The binder covers a stretch of β-sheet and its neighbouring loops on the target, a DUF3788 domain-containing protein. This surface mixes exposed aromatic side chains with polar and charged ones.

Target sequence: MNWQDAFFQDTKPTFEQINEFINNPLWDKLNKTLVSTYNVEPKLEYSKCSMQRGWNVKYKKRGKSLCTLYPQEGYFKALVIVSESNRVEVDLFINTCCDYIKKIYNEVNFFNGSKWLMIQVDSLLVLNDMLELIKFRA

Starting binder, a 65-residue miniprotein with two helices: NEQQRRARKRRKQIRKLEQGEREIQDHIRRNPNGGAASQRKLQSMLQQYMLQLDMVEQDPDFDFD

All structures and outcomes here are computed predictions, untested by experiment. Each design is compared with its parent, the best design so far.

## Lys16 and Ser44

Binder Lys16 hydrogen-bonds to target Asn112, and binder Ser44 to the backbone of target Glu107. Are Lys16→His and Ser44→Asp positive, negative or neutral for affinity?

Negative, by prediction, so the parent stays. His16 only grazes Asn112, and Asp44 has no steady partner, probably because aspartate cannot donate a hydrogen bond as serine can.

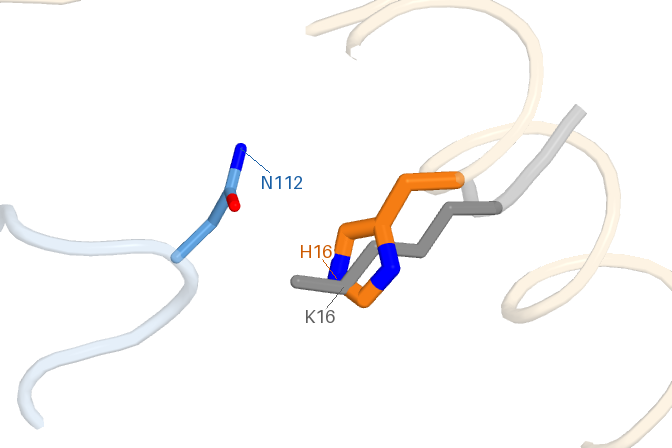
Lys16→His beside target Asn112, with the old side chain gray, the new one orange and target residues blue. Throughout, dashed lines are the polar contacts of just the one model drawn; some don't hold up in repeat predictions, and the text doesn't count them.

## Lys16, Ser44 and Phe62

Phe62, in the binder's tail, rests against target Ile81 and Trp116. Does Phe62→Gly, with Lys16→Ile and Ser44→Ala at the two hydrogen-bonding positions, improve binding?

No, predicted binding is far worse. The binder cannot be placed reliably, perhaps because it gives up an aromatic ring and two polar groups at once.

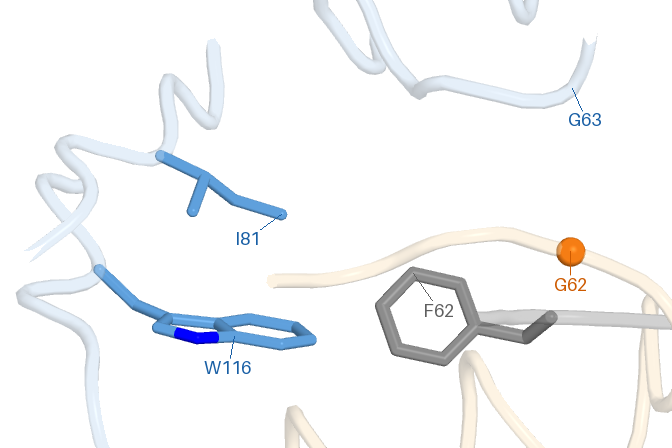
Phe62→Gly with target Gly63, Ile81 and Trp116.

## Lys41, Phe62 and Asp65

Binder Lys41 brushes target Asn109, and binder Asp65 brushes target Lys64 and Arg137. Do Lys41→Arg and Asp65→Leu, with Phe62→Tyr at the tail's ring, leave binding better or worse?

Much worse, as modelled, with no trustworthy arrangement. Tyrosine's hydroxyl may suit the nonpolar patch poorly, or the basic target residues may favor an acid nearby.

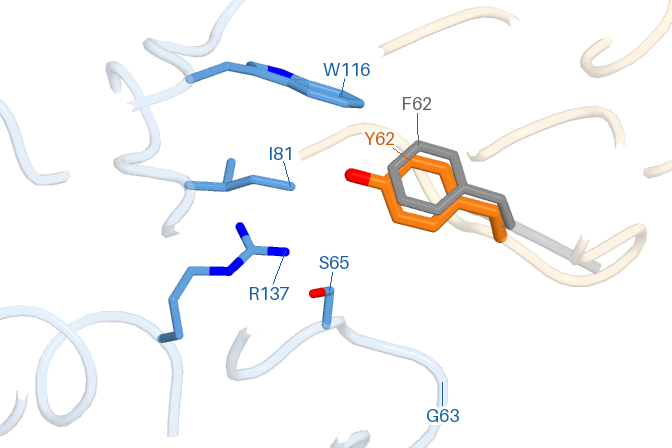
Phe62→Tyr with target Ser65, Ile81, Trp116 and Arg137.

## Lys41 and Asp63

Binder Asp63 has no lasting contact, while Lys41 just reaches target Asn109. Does binding rise after Lys41→Gln and Asp63→Glu?

Yes, it is predicted to rise, and both mutations carry forward. Gln41 still skims Asn109, and Glu63 just reaches target Gly63. Such faint contacts do not explain the gain.

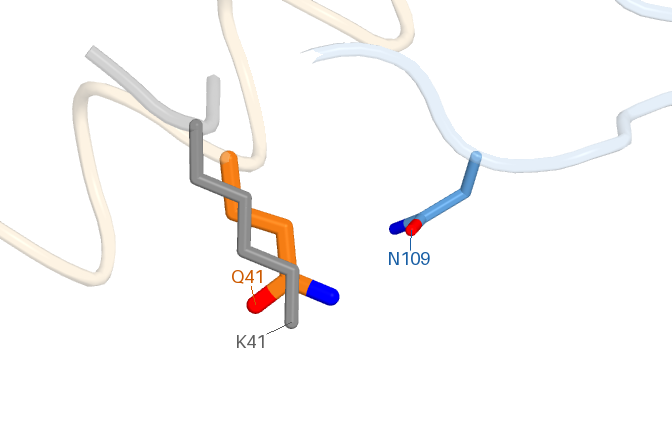
Lys41→Gln beside target Asn109.

## Lys16, Arg30 and Gly35

Binder Lys16 lies against target Asn112 and hydrogen-bonds to it, while binder Arg30 and Gly35 have no steady contacts. How would you rate Lys16→His, Arg30→Ala and Gly35→Ser?

Neutral for predicted affinity, so the parent stays. His16 loses Asn112, suggesting that this contact is dispensable and that Ser44→Asp was the costlier mutation in the first design.

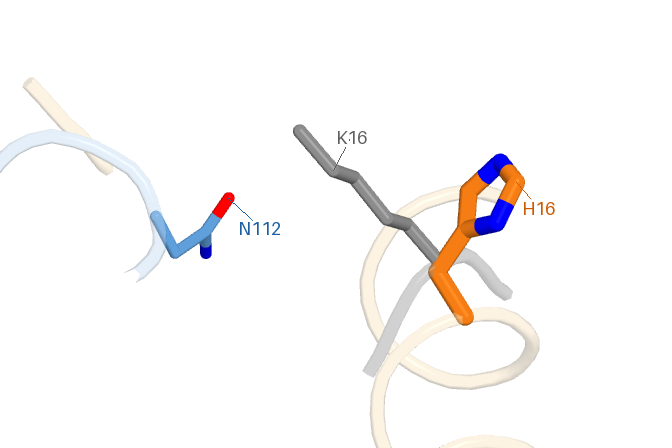
Lys16→His beside target Asn112.

## Ser44, Phe62 and Asp65

In the parent, Asp65 now forms salt bridges with target Lys64 and Arg137, while Ser44 and Phe62 keep their original partners. Do Ser44→Glu, Phe62→Leu and Asp65→Ser help?

No, computed binding drops sharply, and no reliable complex emerges. Losing the serine hydrogen bond, the flat ring or the salt bridges could each contribute.

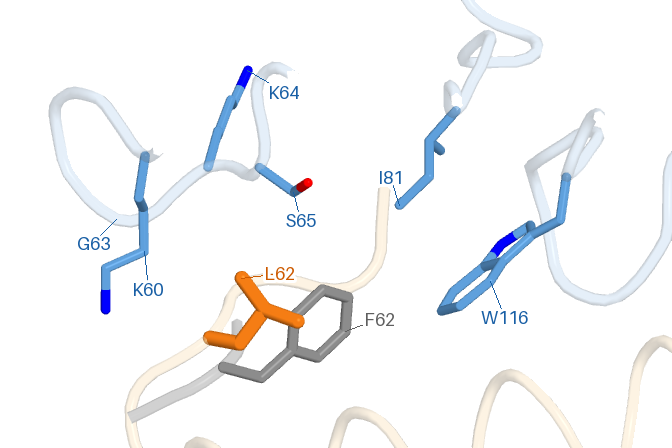
Phe62→Leu with target Lys60, Lys64, Ile81 and Trp116.

## Glu18, Gln39 and Glu63

Binder Glu18 and Gln39 make no regular contact, and Glu63 grazes target Gly63. Is binding better or worse with Glu18→Ala, Gln39→Leu and Glu63→Asp?

Worse, in the prediction. None of the new residues holds the target, and binder Lys16 loses its hydrogen bond. Undoing Glu63 may matter, although that mutation is not tested alone.

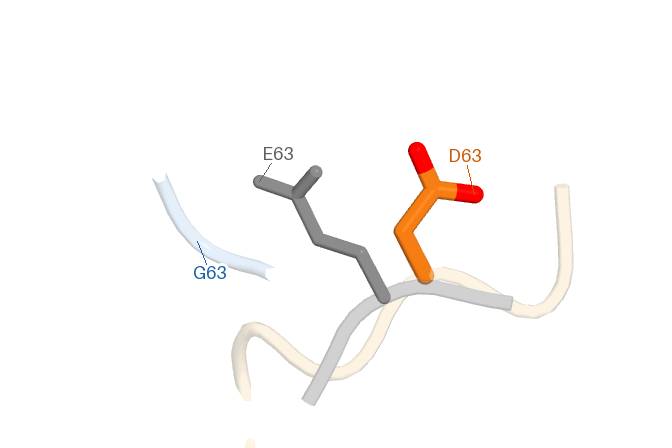
Glu63→Asp beside target Gly63.

## Arg30, Met50 and Glu57

Binder Met50 leans on target Met51, whereas binder Arg30 and Glu57 lack steady partners. Does binding rise after Arg30→Ala, Met50→Pro and Glu57→Leu?

No, it is expected to fall steeply. Pro50 still meets Met51, but binder Gln13 loses its hydrogen bond to target Asn112. Proline, lacking a backbone NH, plausibly distorts the second helix.

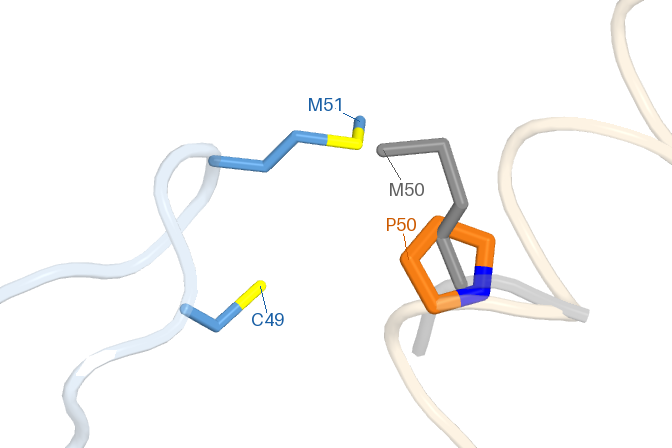
Met50→Pro with target Cys49 and Met51.

## Ser44 and Gln52

Binder Gln52 sits against target Phe111 and Trp116 and hydrogen-bonds to Asn112; binder Ser44 bonds to the target backbone. Are Ser44→Asp and Gln52→Met positive, negative or neutral?

Negative for modelled affinity. Met52 keeps both aromatic contacts, but both positions lose their hydrogen bonds, and the binder's first helix loses contacts with Phe111 and Asn112. Asp44 is again a suspect.

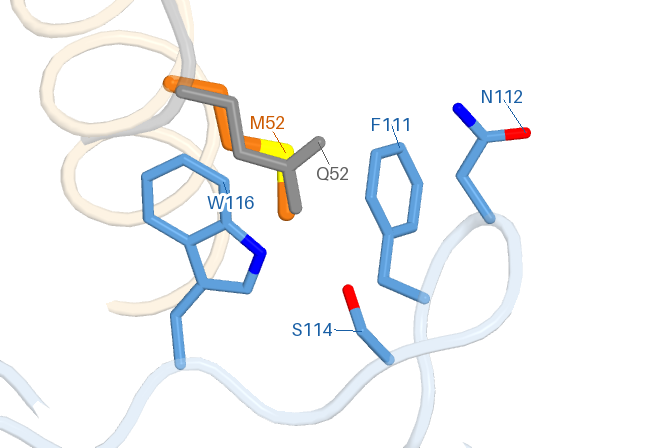
Gln52→Met with target Phe111, Asn112, Ser114 and Trp116.

## Gln47, Met50 and Met55

Binder Gln47 grazes target Met51, binder Met50 rests on it, and binder Met55 lies across target Lys58 and Trp116. Do Gln47→Arg, Met50→Gly and Met55→Ile strengthen binding?

No, it is predicted to weaken greatly. Arg47 and Gly50 scarcely reach Met51, Ile55 trades Lys58 for target Leu79, and hydrogen bonds to target Asn56 and Asn112 are lost. Glycine and β-branched isoleucine may both unsettle the helix.

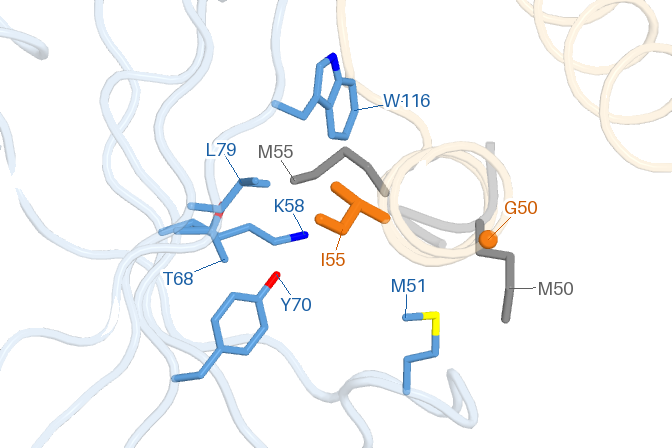
Met55→Ile and Met50→Gly with target Met51, Lys58, Leu79 and Trp116.

## Gln52 and Gln58

Binder Gln58 hydrogen-bonds to target Asn56 and Lys58, and binder Gln52 touches target Phe111, Asn112 and Trp116. Do Gln52→Lys and Gln58→His leave binding better or worse?

Far worse, by computation, with the binder's position uncertain. Lysine may bury a charge, and histidine may be unable to reproduce glutamine's hydrogen bonds.

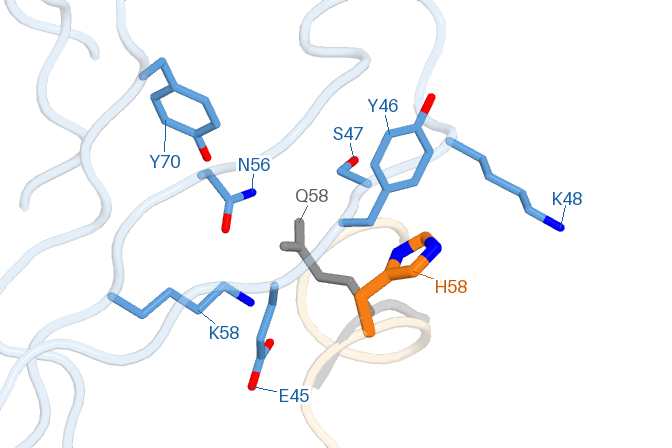
Gln58→His with target Tyr46, Ser47, Asn56 and Lys58.

## Met50, Leu51 and Met55

Binder Leu51 and Met55 share target Trp116, with Met55 also on target Lys58 and Met50 on target Met51. Does binding rise after Met50→Ala, Leu51→Trp and Met55→Ala?

No, predicted binding falls. Trp51 spreads over target Leu79, Trp116 and Met118, but Ala55 loses Lys58 and Ala50 hardly reaches Met51. The larger ring apparently cannot repay what the alanines give up.

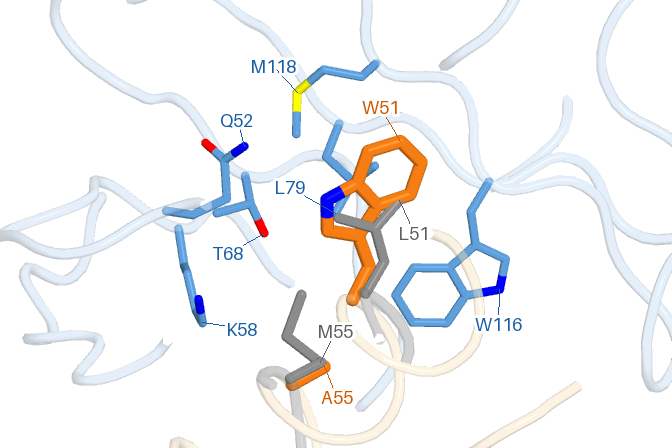
Leu51→Trp and Met55→Ala with target Lys58, Leu79, Trp116 and Met118.

## Tyr49, Met55 and Glu63

Binder Tyr49 contacts target Phe111, Met55 spans target Lys58 and Trp116, and Glu63 skims target Gly63. How would you rate Tyr49→Leu, Met55→Ala and Glu63→Gln?

Negative for expected affinity. Leu49 keeps Phe111 and Gln63 settles against Gly63, but Ala55 loses Lys58, and binder Leu17 and Gln48 leave Phe111. The smaller side chains probably loosen the fit.

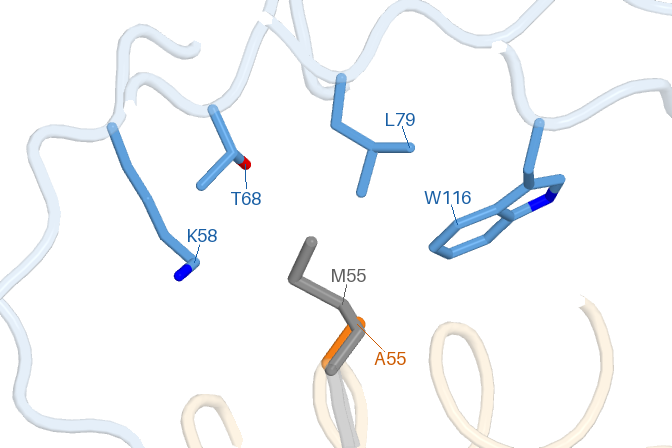
Met55→Ala with target Lys58, Thr68, Leu79 and Trp116.

## Lys16 and Asp54

Binder Asp54 hydrogen-bonds to target Ser47 and touches target Cys49, while Lys16 bonds to target Asn112. Do Lys16→Ala and Asp54→Pro make a better binder?

No, modelled binding is much poorer, with no dependable placement. Proline is the likelier cause, since it removes a polar contact and can kink the helix.

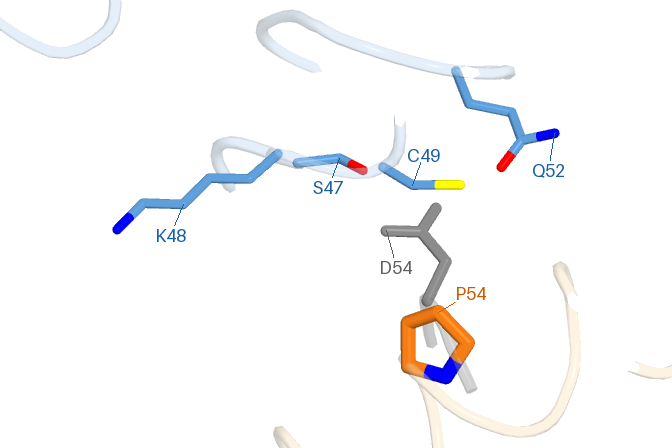
Asp54→Pro with target Ser47, Lys48, Cys49 and Gln52.

## Gln39 and Gln41

Binder Gln39 has no stable contact, and Gln41 brushes target Asn109. Is binding better or worse with Gln39→Met and Gln41→Lys?

Neither; predicted binding is about equal, and the parent stays. Neither new residue engages the target. That lysine returns without apparent cost hints that Glu63 supplied the earlier gain.

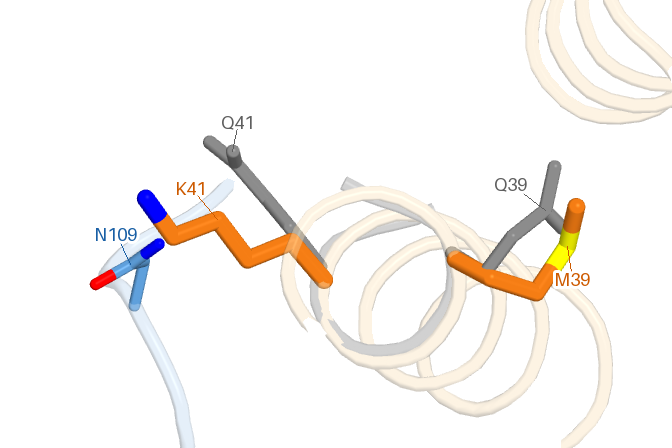
Gln41→Lys and Gln39→Met with target Asn109.

## Gln3, Met50 and Gln52

Binder Gln3 has no steady partner, Met50 touches target Met51, and binder Gln52 meets target Phe111, Asn112 and Trp116. Does binding rise after Gln3→Glu, Met50→Phe and Gln52→Met?

Yes, it is predicted to rise greatly, and all three mutations are kept. Met52 nestles against the same three residues, while Glu3 and Phe50 make no lasting contact. In the binder's first helix, Lys16 switches to backbone hydrogen bonds with Asn112, Gln13 releases Asn112, and Glu23 replaces Leu17 on Phe111.

Flexible, nonpolar methionine plausibly suits the aromatic patch. Yet it fared worse alongside Ser44→Asp, so its value may depend on context, and no single mutation can take the credit.

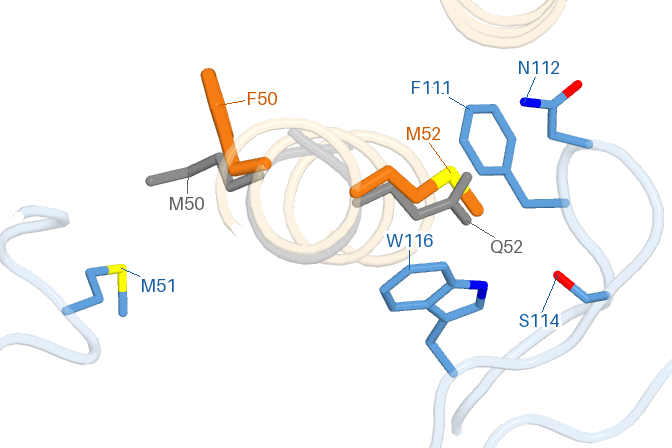
Gln52→Met and Met50→Phe with target Met51, Phe111, Asn112 and Trp116.

## What the target favors

This last design is the best overall and is predicted to bind far better than the start. It carries Gln3→Glu, Lys41→Gln, Met50→Phe, Gln52→Met and Asp63→Glu.

Final sequence: NEEQRRARKRRKQIRKLEQGEREIQDHIRRNPNGGAASQRQLQSMLQQYFLMLDMVEQDPDFEFD

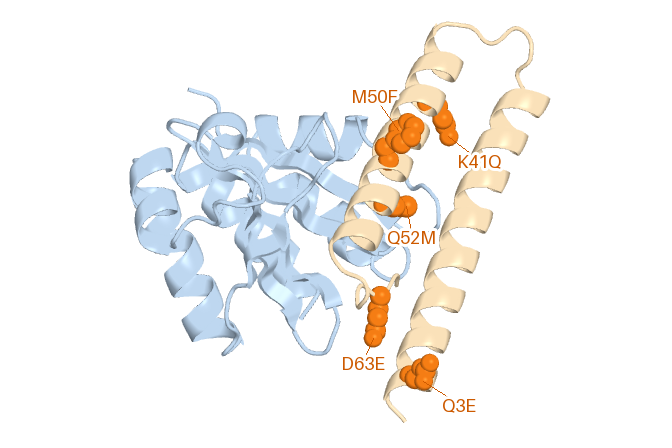
The final complex, with the target pale blue, the binder pale orange and side chains that differ from the start as orange spheres.

The predictions favor an unbroken second helix that covers target Phe111 and Trp116 with long or aromatic side chains: binder Gln48, Tyr49, Leu51, Met52 and Met55. Around this core they favor hydrogen-bonding groups, with binder Ser44 and Gln48 reaching the target backbone, Asp54 reaching target Ser47, and Gln58 reaching target Asn56 and Lys58.

In the binder's tail, the preferred pattern is Phe62 against target Ile81 and Trp116, acids at 59 and 65 facing target Lys60 and Arg137, and possibly glutamate at 63.

Because mutations came in groups, the cautions are inferences. The predictions disfavor proline or glycine within the second helix, an acid at binder position 44, alanine or isoleucine at 55, lysine at 52 together with histidine at 58, and glycine, leucine or tyrosine in place of Phe62.